# Side-chain replacements in a minibinder against Hamiltosporidium ALG13

The target is the UDP-N-acetylglucosamine transferase subunit ALG13 from Hamiltosporidium.

Target sequence: MKLLVTVGSTSFDLLIKKIVENIHILQKKFTKIFIQTGETNEKFNKIENVTIINYKYPLPIDIYDVILTHGGTGTILESLFANKSTFVIINENLKHNHQSDFVKRMEAYIHIVSLQNVIEMLIQDNLLPKKKLLPSKEILF

Starting binder sequence: SLYENLEGMSREELEELFREAFNELSPNMPEEYKEQAVSFVKEFFTKEDLIELARHLGRKIEARNQ

Folding the sequences together gives this model.
Amino acid sequence: MKLLVTVGSTSFDLLIKKIVENIHILQKKFTKIFIQTGETNEKFNKIENVTIINYKYPLPIDIYDVILTHGGTGTILESLFANKSTFVIINENLKHNHQSDFVKRMEAYIHIVSLQNVIEMLIQDNLLPKKKLLPSKEILF
Amino acid sequence: SLYENLEGMSREELEELFREAFNELSPNMPEEYKEQAVSFVKEFFTKEDLIELARHLGRKIEARNQ
């Protein structure tokens, strides 16, 4: 399976650090990991089969299986329409009430996670989407 | 362009803009999947959600055309 992590254009260094600190655990499940870090001054060592980049547009959602994203409406919709297993973590340091409300409305389709449980949720045996929008794997975007 | 004055658009105009962007980005998508996507957006998206989505799709269209 392949994992994409994105935090949008701002920073979410606590999440990125947690992903990188647990990268070897994640690599037991994910053969490729793409991490879009947003605005950060942190430097990361090179890790085999792991791409770490501040900004990437468009995000290569279509070639990954599991998407961990912040509450960006467009990114969540793109992931769901591509029939990806979608995990959403809200950056509580960014007070975006609109995104929190949207994420709550989407709860039947996504896995809402926290910093405390994100690694455990990502390594669980069953990562199927909770509810599919489309019966096939047609790429919408 | 159509993506420059989103906040002045009605919800119905934003829904049509989404359908047009969808058709441009996914021209080979079967009609039943397009209708399912449109129905999902109509049911779960507020006007603010539609504006944010339209910005996202507009950027994808512009990136494709470059």

All structures and binding effects described here come from computation, not experiment.

## Glycine in place of Ala37

Ala37, in the binder's second helix, rests against the target's Phe81. The glycine variant is predicted to bind about as strongly as the starting design, which remains the current lead. Gly37 only grazes the target's Phe81 and Leu134, suggesting that the alanine's methyl group contributes little.

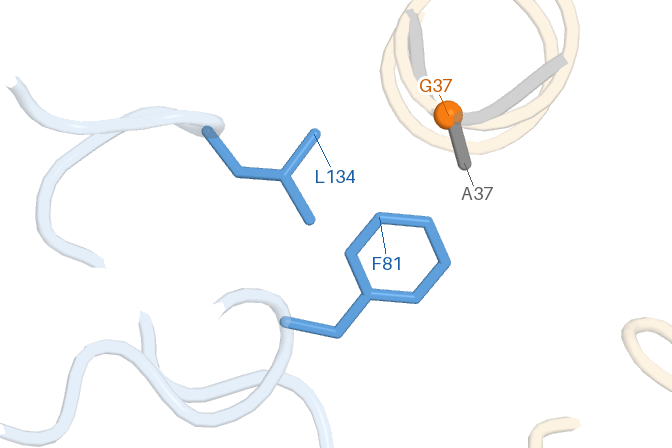
Glycine in place of Ala37 near Phe81 and Leu134, with the old side chain gray, the new residue orange and target residues blue. Only one of the repeated predictions is pictured each time, with dashes for its possible hydrogen bonds; some don't hold up in repeat predictions, and the text doesn't count them.

## Asparagine in place of Tyr33

Also in the second helix, Tyr33 lies against Pro135 and Glu138 in the target's C-terminal loop. Swapped into the current lead, asparagine greatly boosts predicted binding and is carried forward.

Asn33 touches the target's Leu134 and hydrogen-bonds to Glu138 and to both the backbone and side chain of Ser136. Nearby, binder Ser26 gains a hydrogen bond to Glu138, and binder Leu25 a backbone bond to the target's Phe141. A short amide can both donate and accept hydrogen bonds, which probably suits this polar stretch better than a bulky ring.

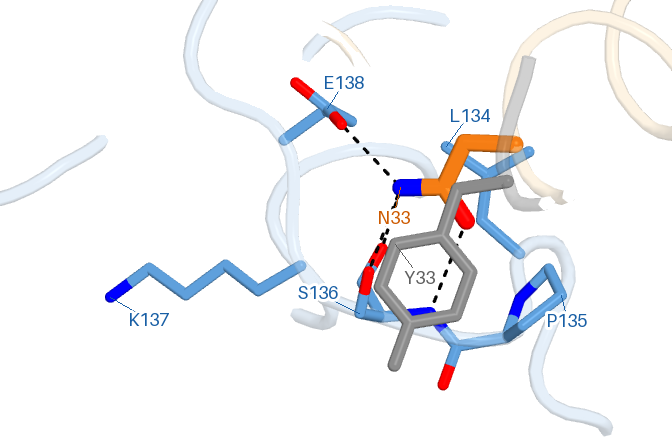
Asparagine in place of Tyr33, beside target residues Leu134 to Glu138.

## Isoleucine in place of Asn33

This replacement puts a similarly sized hydrocarbon where Asn33 bonds to the target's Ser136 and Glu138. In silico, affinity declines steeply, so asparagine stays. Ile33 touches only the target's Pro135, and the new bonds from binder Leu25 and Ser26 disappear too. Compactness alone seems insufficient: the position apparently needs well-placed polar atoms.

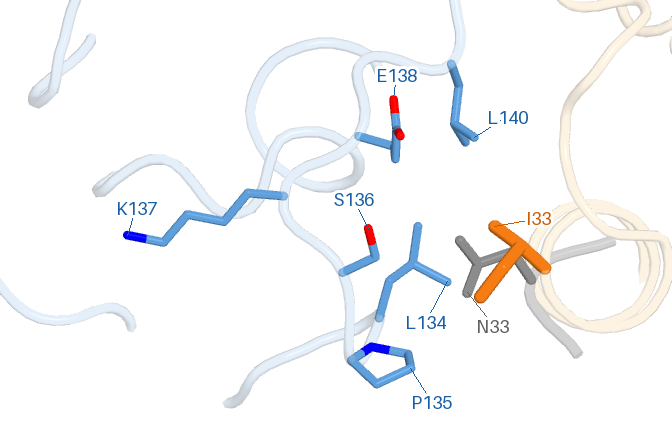
Isoleucine in place of Asn33, with target residues Leu134 to Glu138 and Leu140.

## Tryptophan in place of Gln36

Gln36, in the second helix, hydrogen-bonds to the backbone of the target's Leu133 and touches Leu134 and Pro135. The tryptophan variant is expected to bind less strongly than the current lead and is dropped.

Trp36 reaches further, to the target's Phe81 and Ile139, and bonds to the Leu134 backbone instead. However, binder Phe22 and Leu25 lose contact with the target's Leu140. The large ring may gain its contacts by displacing the target's tail.

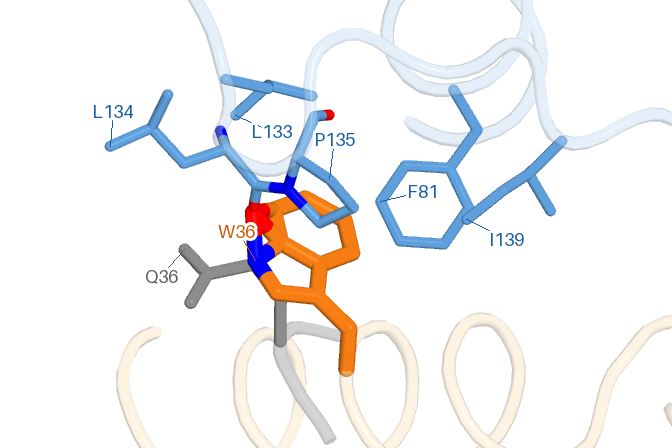
Tryptophan in place of Gln36, among the target's Phe81, Leu133, Leu134, Pro135 and Ile139.

## Tryptophan in place of Phe18

Phe18, in the binder's first helix, just brushes the target's Leu77. This replacement severely impairs modelled binding and is not kept. Trp18 makes no lasting target contact, and hydrogen bonds vanish between binder Leu25 and target Phe141, and between binder Glu52 and target Gln99. The local contacts hardly explain so large a drop, though extra bulk could disturb how the binder's helices fit together.

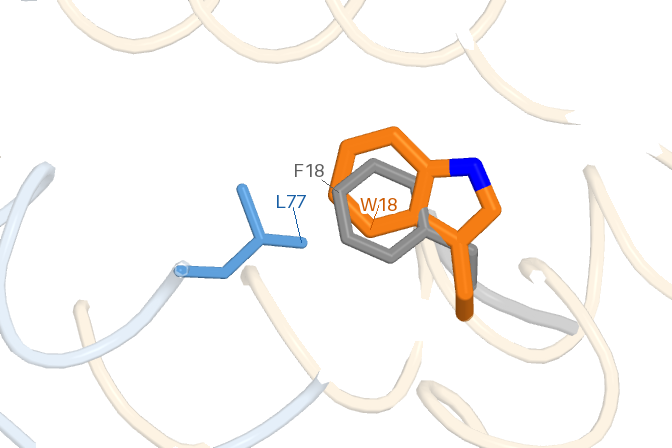
Tryptophan in place of Phe18, near the target's Leu77.

## Leucine in place of Lys60

Lys60, in the third helix, forms a salt bridge with the target's Glu78 and touches Leu140 and Phe141. With leucine, computed affinity improves, and this variant becomes the current lead.

Leu60 lies against the target's Pro58, Glu78 and Phe141, and its backbone bonds to Tyr57. Binder His56 gains a backbone bond to Tyr57 too, while binder Ala63 meets Pro58 and Phe141. Filling this largely nonpolar corner seems to be worth more than the salt bridge.

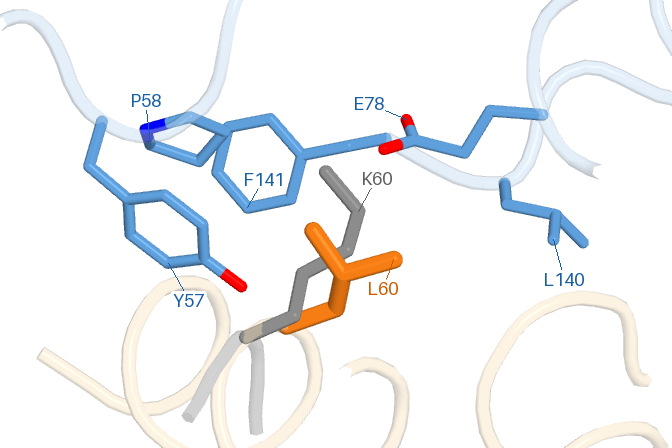
Leucine in place of Lys60, with the target's Tyr57, Pro58, Glu78, Leu140 and Phe141.

## Leucine in place of Phe22

From the first helix, Phe22 contacts the target's Phe81 and Leu140. The leucine variant is predicted to bind more strongly and takes over as the current lead. Leu22 itself only skims those residues, but binder Phe18 now settles against the target's Leu77, and binder Leu60 against Tyr57. The benefit may be indirect, with a smaller side chain letting the helices sit more closely on the target.

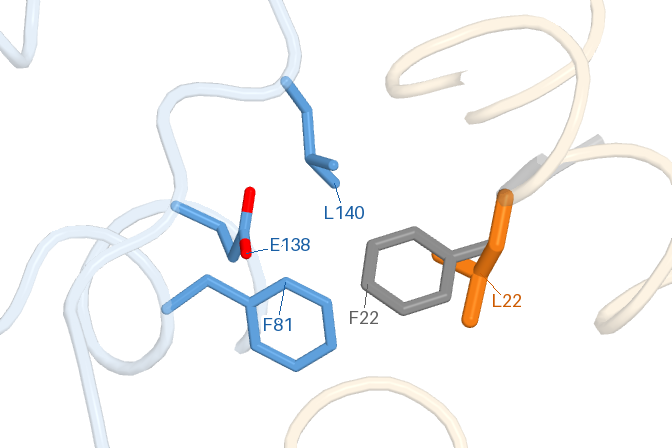
Leucine in place of Phe22, near the target's Phe81, Glu138 and Leu140.

## Aspartate in place of Glu48

Glu48, early in the third helix, leans on the target's His98. Shortening it to aspartate leaves predicted binding essentially unaltered, and the current lead stands. Asp48 has no persistent target contact, so touching His98 from here probably matters little.

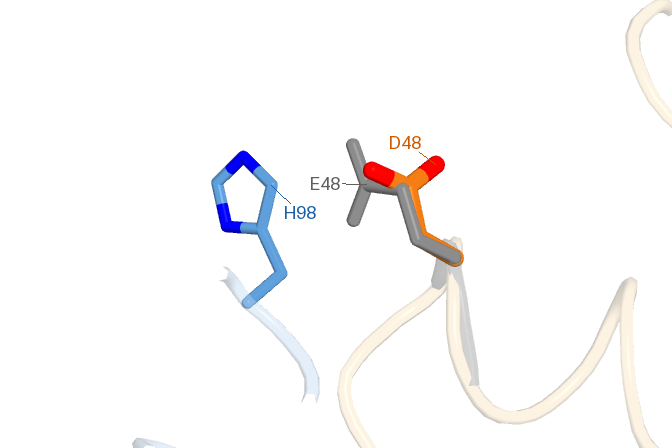
Aspartate in place of Glu48, near the target's His98.

## Isoleucine in place of Ala63

Ala63, late in the third helix, touches the target's Pro58 and Phe141. The isoleucine variant's computed affinity is on par with the current lead, which is retained. Ile63 adds contact with the target's Tyr57, but binder Leu60 loses Pro58, so gain and loss may cancel.

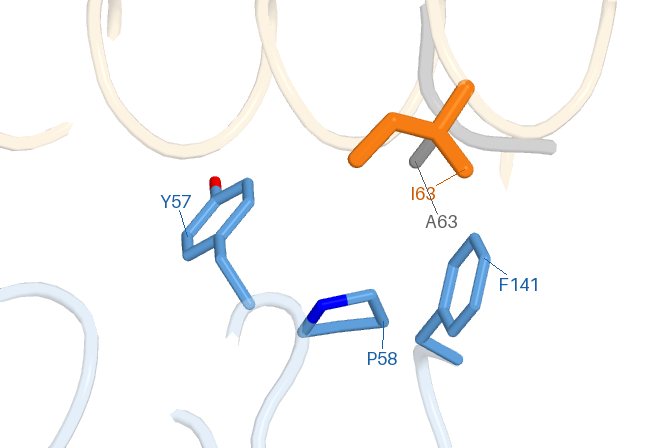
Isoleucine in place of Ala63, beside the target's Tyr57, Pro58 and Phe141.

## Glutamine in place of Asp49

Asp49, in the third helix, touches the target's Phe102 and forms a salt bridge with Arg105. The glutamine variant is expected to bind about as strongly as the current lead and is not adopted. Neutral Gln49 gives up the bridge, keeps Phe102 and reaches the target's Thr73. Either the charge pair is worth little or the new contacts compensate.

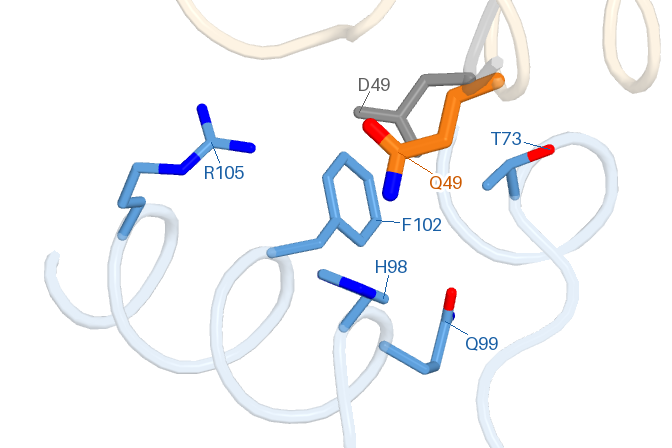
Glutamine in place of Asp49, with the target's Thr73, Phe102 and Arg105.

## Leucine in place of His56

Midway along the third helix, His56 sits against the target's Gly74 and hydrogen-bonds to Glu78 and, through its backbone, to Tyr57. Leucine here sharply weakens modelled binding, so histidine stays.

Leu56 touches only the target's Phe141, and binder Glu52 loses its hold on Thr73. Histidine's flat, polar ring probably fits closely over the glycine while satisfying the glutamate, which a branched hydrocarbon cannot do.

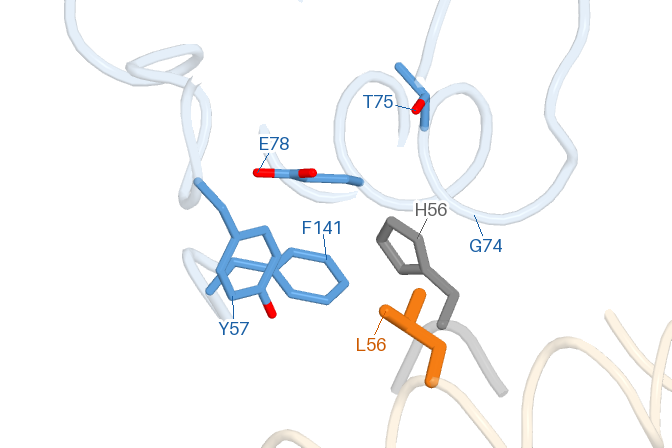
Leucine in place of His56, with the target's Tyr57, Gly74, Glu78 and Phe141.

## Glutamine in place of Glu52

One helical turn earlier, Glu52 touches the target's Thr73 and hydrogen-bonds to its backbone. In silico, the glutamine variant's affinity matches that of the current lead, which carries on unchanged. Gln52 only glances off Thr73, suggesting that neither the charge nor that bond is essential.

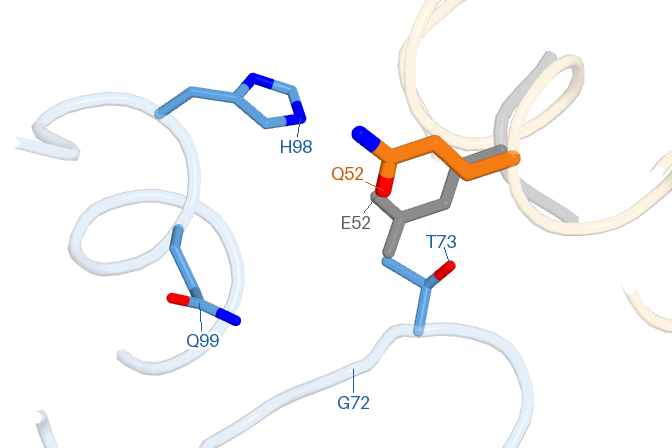
Glutamine in place of Glu52, near the target's Thr73.

## Arginine in place of Gln36

In the current lead, Gln36 still bonds to the target's Leu133 backbone and touches Leu134 and Pro135. The arginine variant is predicted to bind about equally well, and glutamine stays. Arg36 preserves those interactions and adds a hydrogen bond to the target's Tyr109, without evident benefit. Unlike tryptophan, a flexible polar chain seems to fit without disturbing the tail.

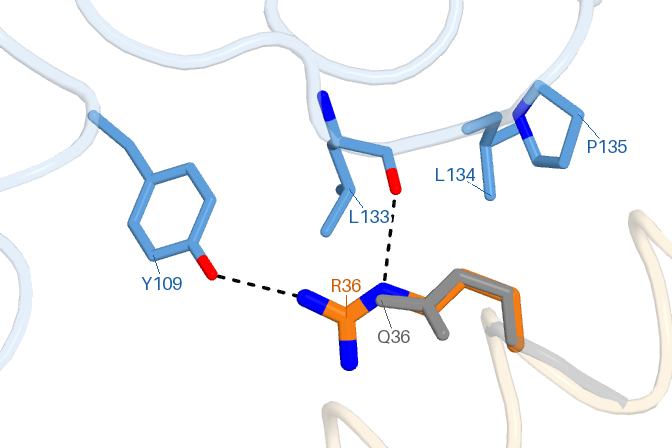
Arginine in place of Gln36, with the target's Tyr109, Leu133, Leu134 and Pro135.

## Glutamate in place of Thr46

Thr46, in the loop between the binder's second and third helices, makes slight contact with the target's Arg105. Introducing glutamate does not appreciably alter computed binding, and the current lead holds. Glu46 does form a salt bridge with Arg105, but binder Asp49 already pairs with that arginine, so another partner may add little.

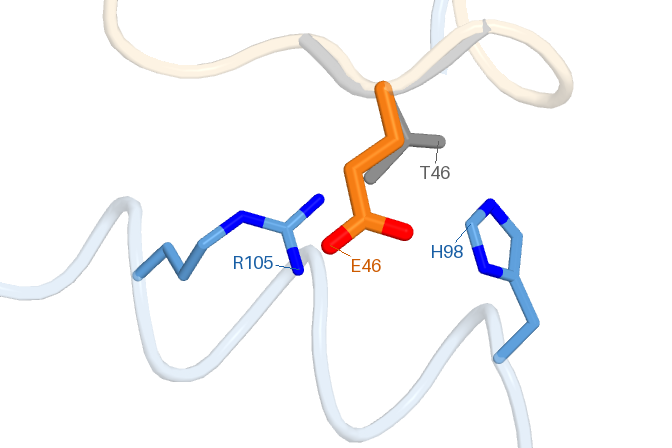
Glutamate in place of Thr46, beside the target's Arg105.

## Aspartate in place of Phe45

In the same loop, Phe45 rests against the target's Phe102. With aspartate, predicted affinity falls far below the current lead, and the replacement is discarded. Asp45 forms a salt bridge with the target's Arg105, but the Phe102 contact is gone, and binder Phe44 loses its backbone bond to Arg105. A charge pair apparently cannot substitute for the aromatic contact.

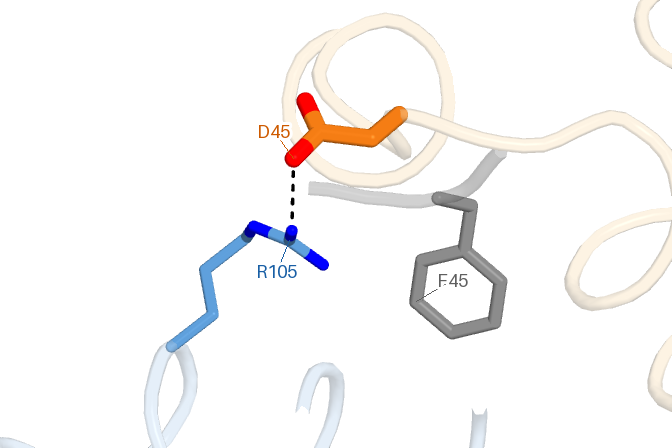
Aspartate in place of Phe45 near the target's Arg105, with the old binder overlaid on the new pose.

## Histidine in place of Arg59

Arg59, in the third helix, lies along the target's Tyr57. The histidine variant is expected to bind about as strongly as the current lead and is not taken forward. His59 keeps that contact, probably because either flat group can rest against a tyrosine ring.

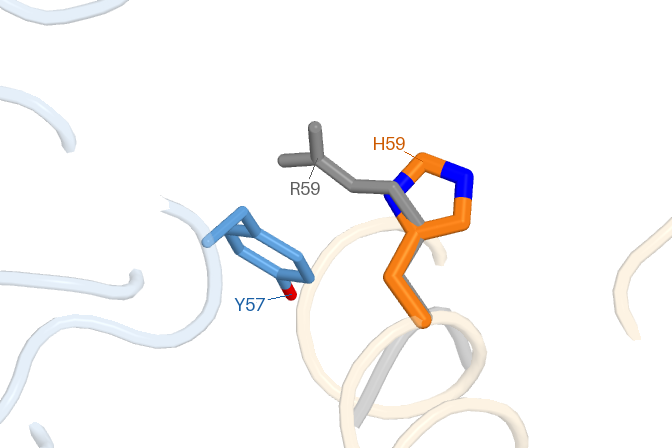
Histidine in place of Arg59, against the target's Tyr57.

## Isoleucine in place of Phe45

This replacement keeps the binder's loop position nonpolar but removes the ring that meets the target's Phe102. It greatly impairs modelled binding, so phenylalanine remains. Ile45 touches the target's Leu77 instead, and binder Ser26 and Met29 lose contact with Glu138. Since aspartate and isoleucine both forfeit Phe102, the ring's shape and reach probably matter beyond its hydrophobicity.

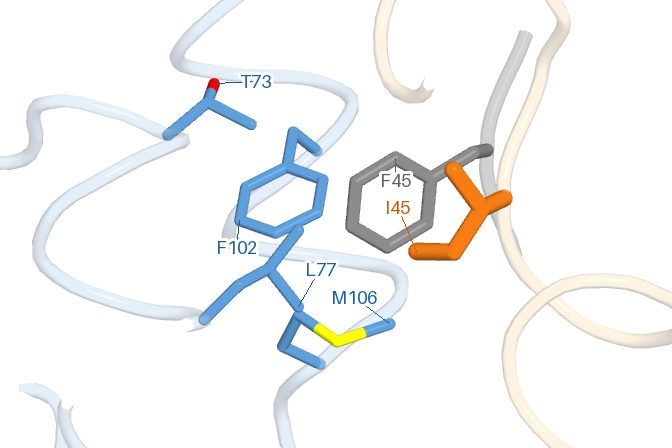
Isoleucine in place of Phe45, with the target's Thr73, Leu77, Phe102 and Met106.

## Valine in place of Phe18

In the current lead, Phe18 reaches from the first helix to the target's Leu77. The valine variant's computed affinity is comparable, and phenylalanine is kept. Val18 has no stable target contact, while binder Leu22 picks up the target's Leu140 and binder Glu52 bonds to Gln99. Taken with the tryptophan result, this suggests the position tolerates shrinking much better than growing.

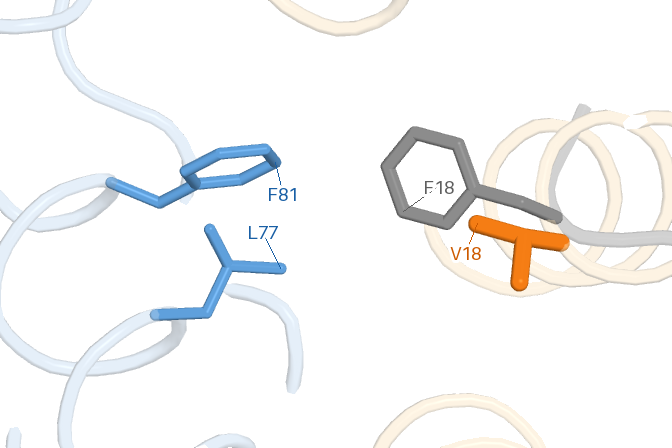
Valine in place of Phe18, near the target's Leu77 and Phe81.

## What this target wants from a binder

The best design carries asparagine in place of Tyr33, leucine in place of Lys60 and leucine in place of Phe22. It is predicted to bind far more strongly than the starting design, with a confidently modelled interface.

Final binder sequence: SLYENLEGMSREELEELFREALNELSPNMPEENKEQAVSFVKEFFTKEDLIELARHLGRLIEARNQ

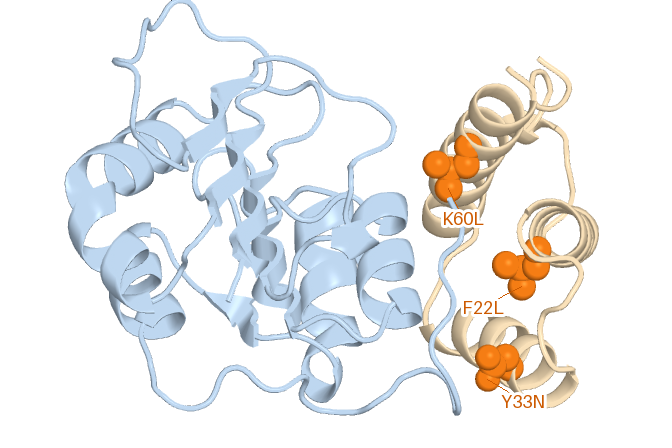
The final complex, with the target pale blue, the binder pale orange and side chains that differ from the start as orange spheres.

The predictions favor specific chemistry at binder positions 33, 45 and 56: a short amide bonding to the target's Ser136 and Glu138, an aromatic ring against Phe102, and a polar ring spanning Gly74 and Glu78. They also favor leucine at binder position 60, between the target's Pro58 and Phe141, and leucine over phenylalanine at position 22. Binder Phe40, Phe44 and Leu53 cover the target's nonpolar patch of Leu77, Met106 and Tyr109, though their importance is untested here.

Binder positions 37, 46, 48, 49, 52, 59 and 63 each tolerate the replacement tried, and salt bridges to the target's Arg105 bring no clear predicted advantage. The predictions argue against tryptophan at binder positions 18 and 36, branched hydrocarbons at 33 and 56, and giving up the ring at 45.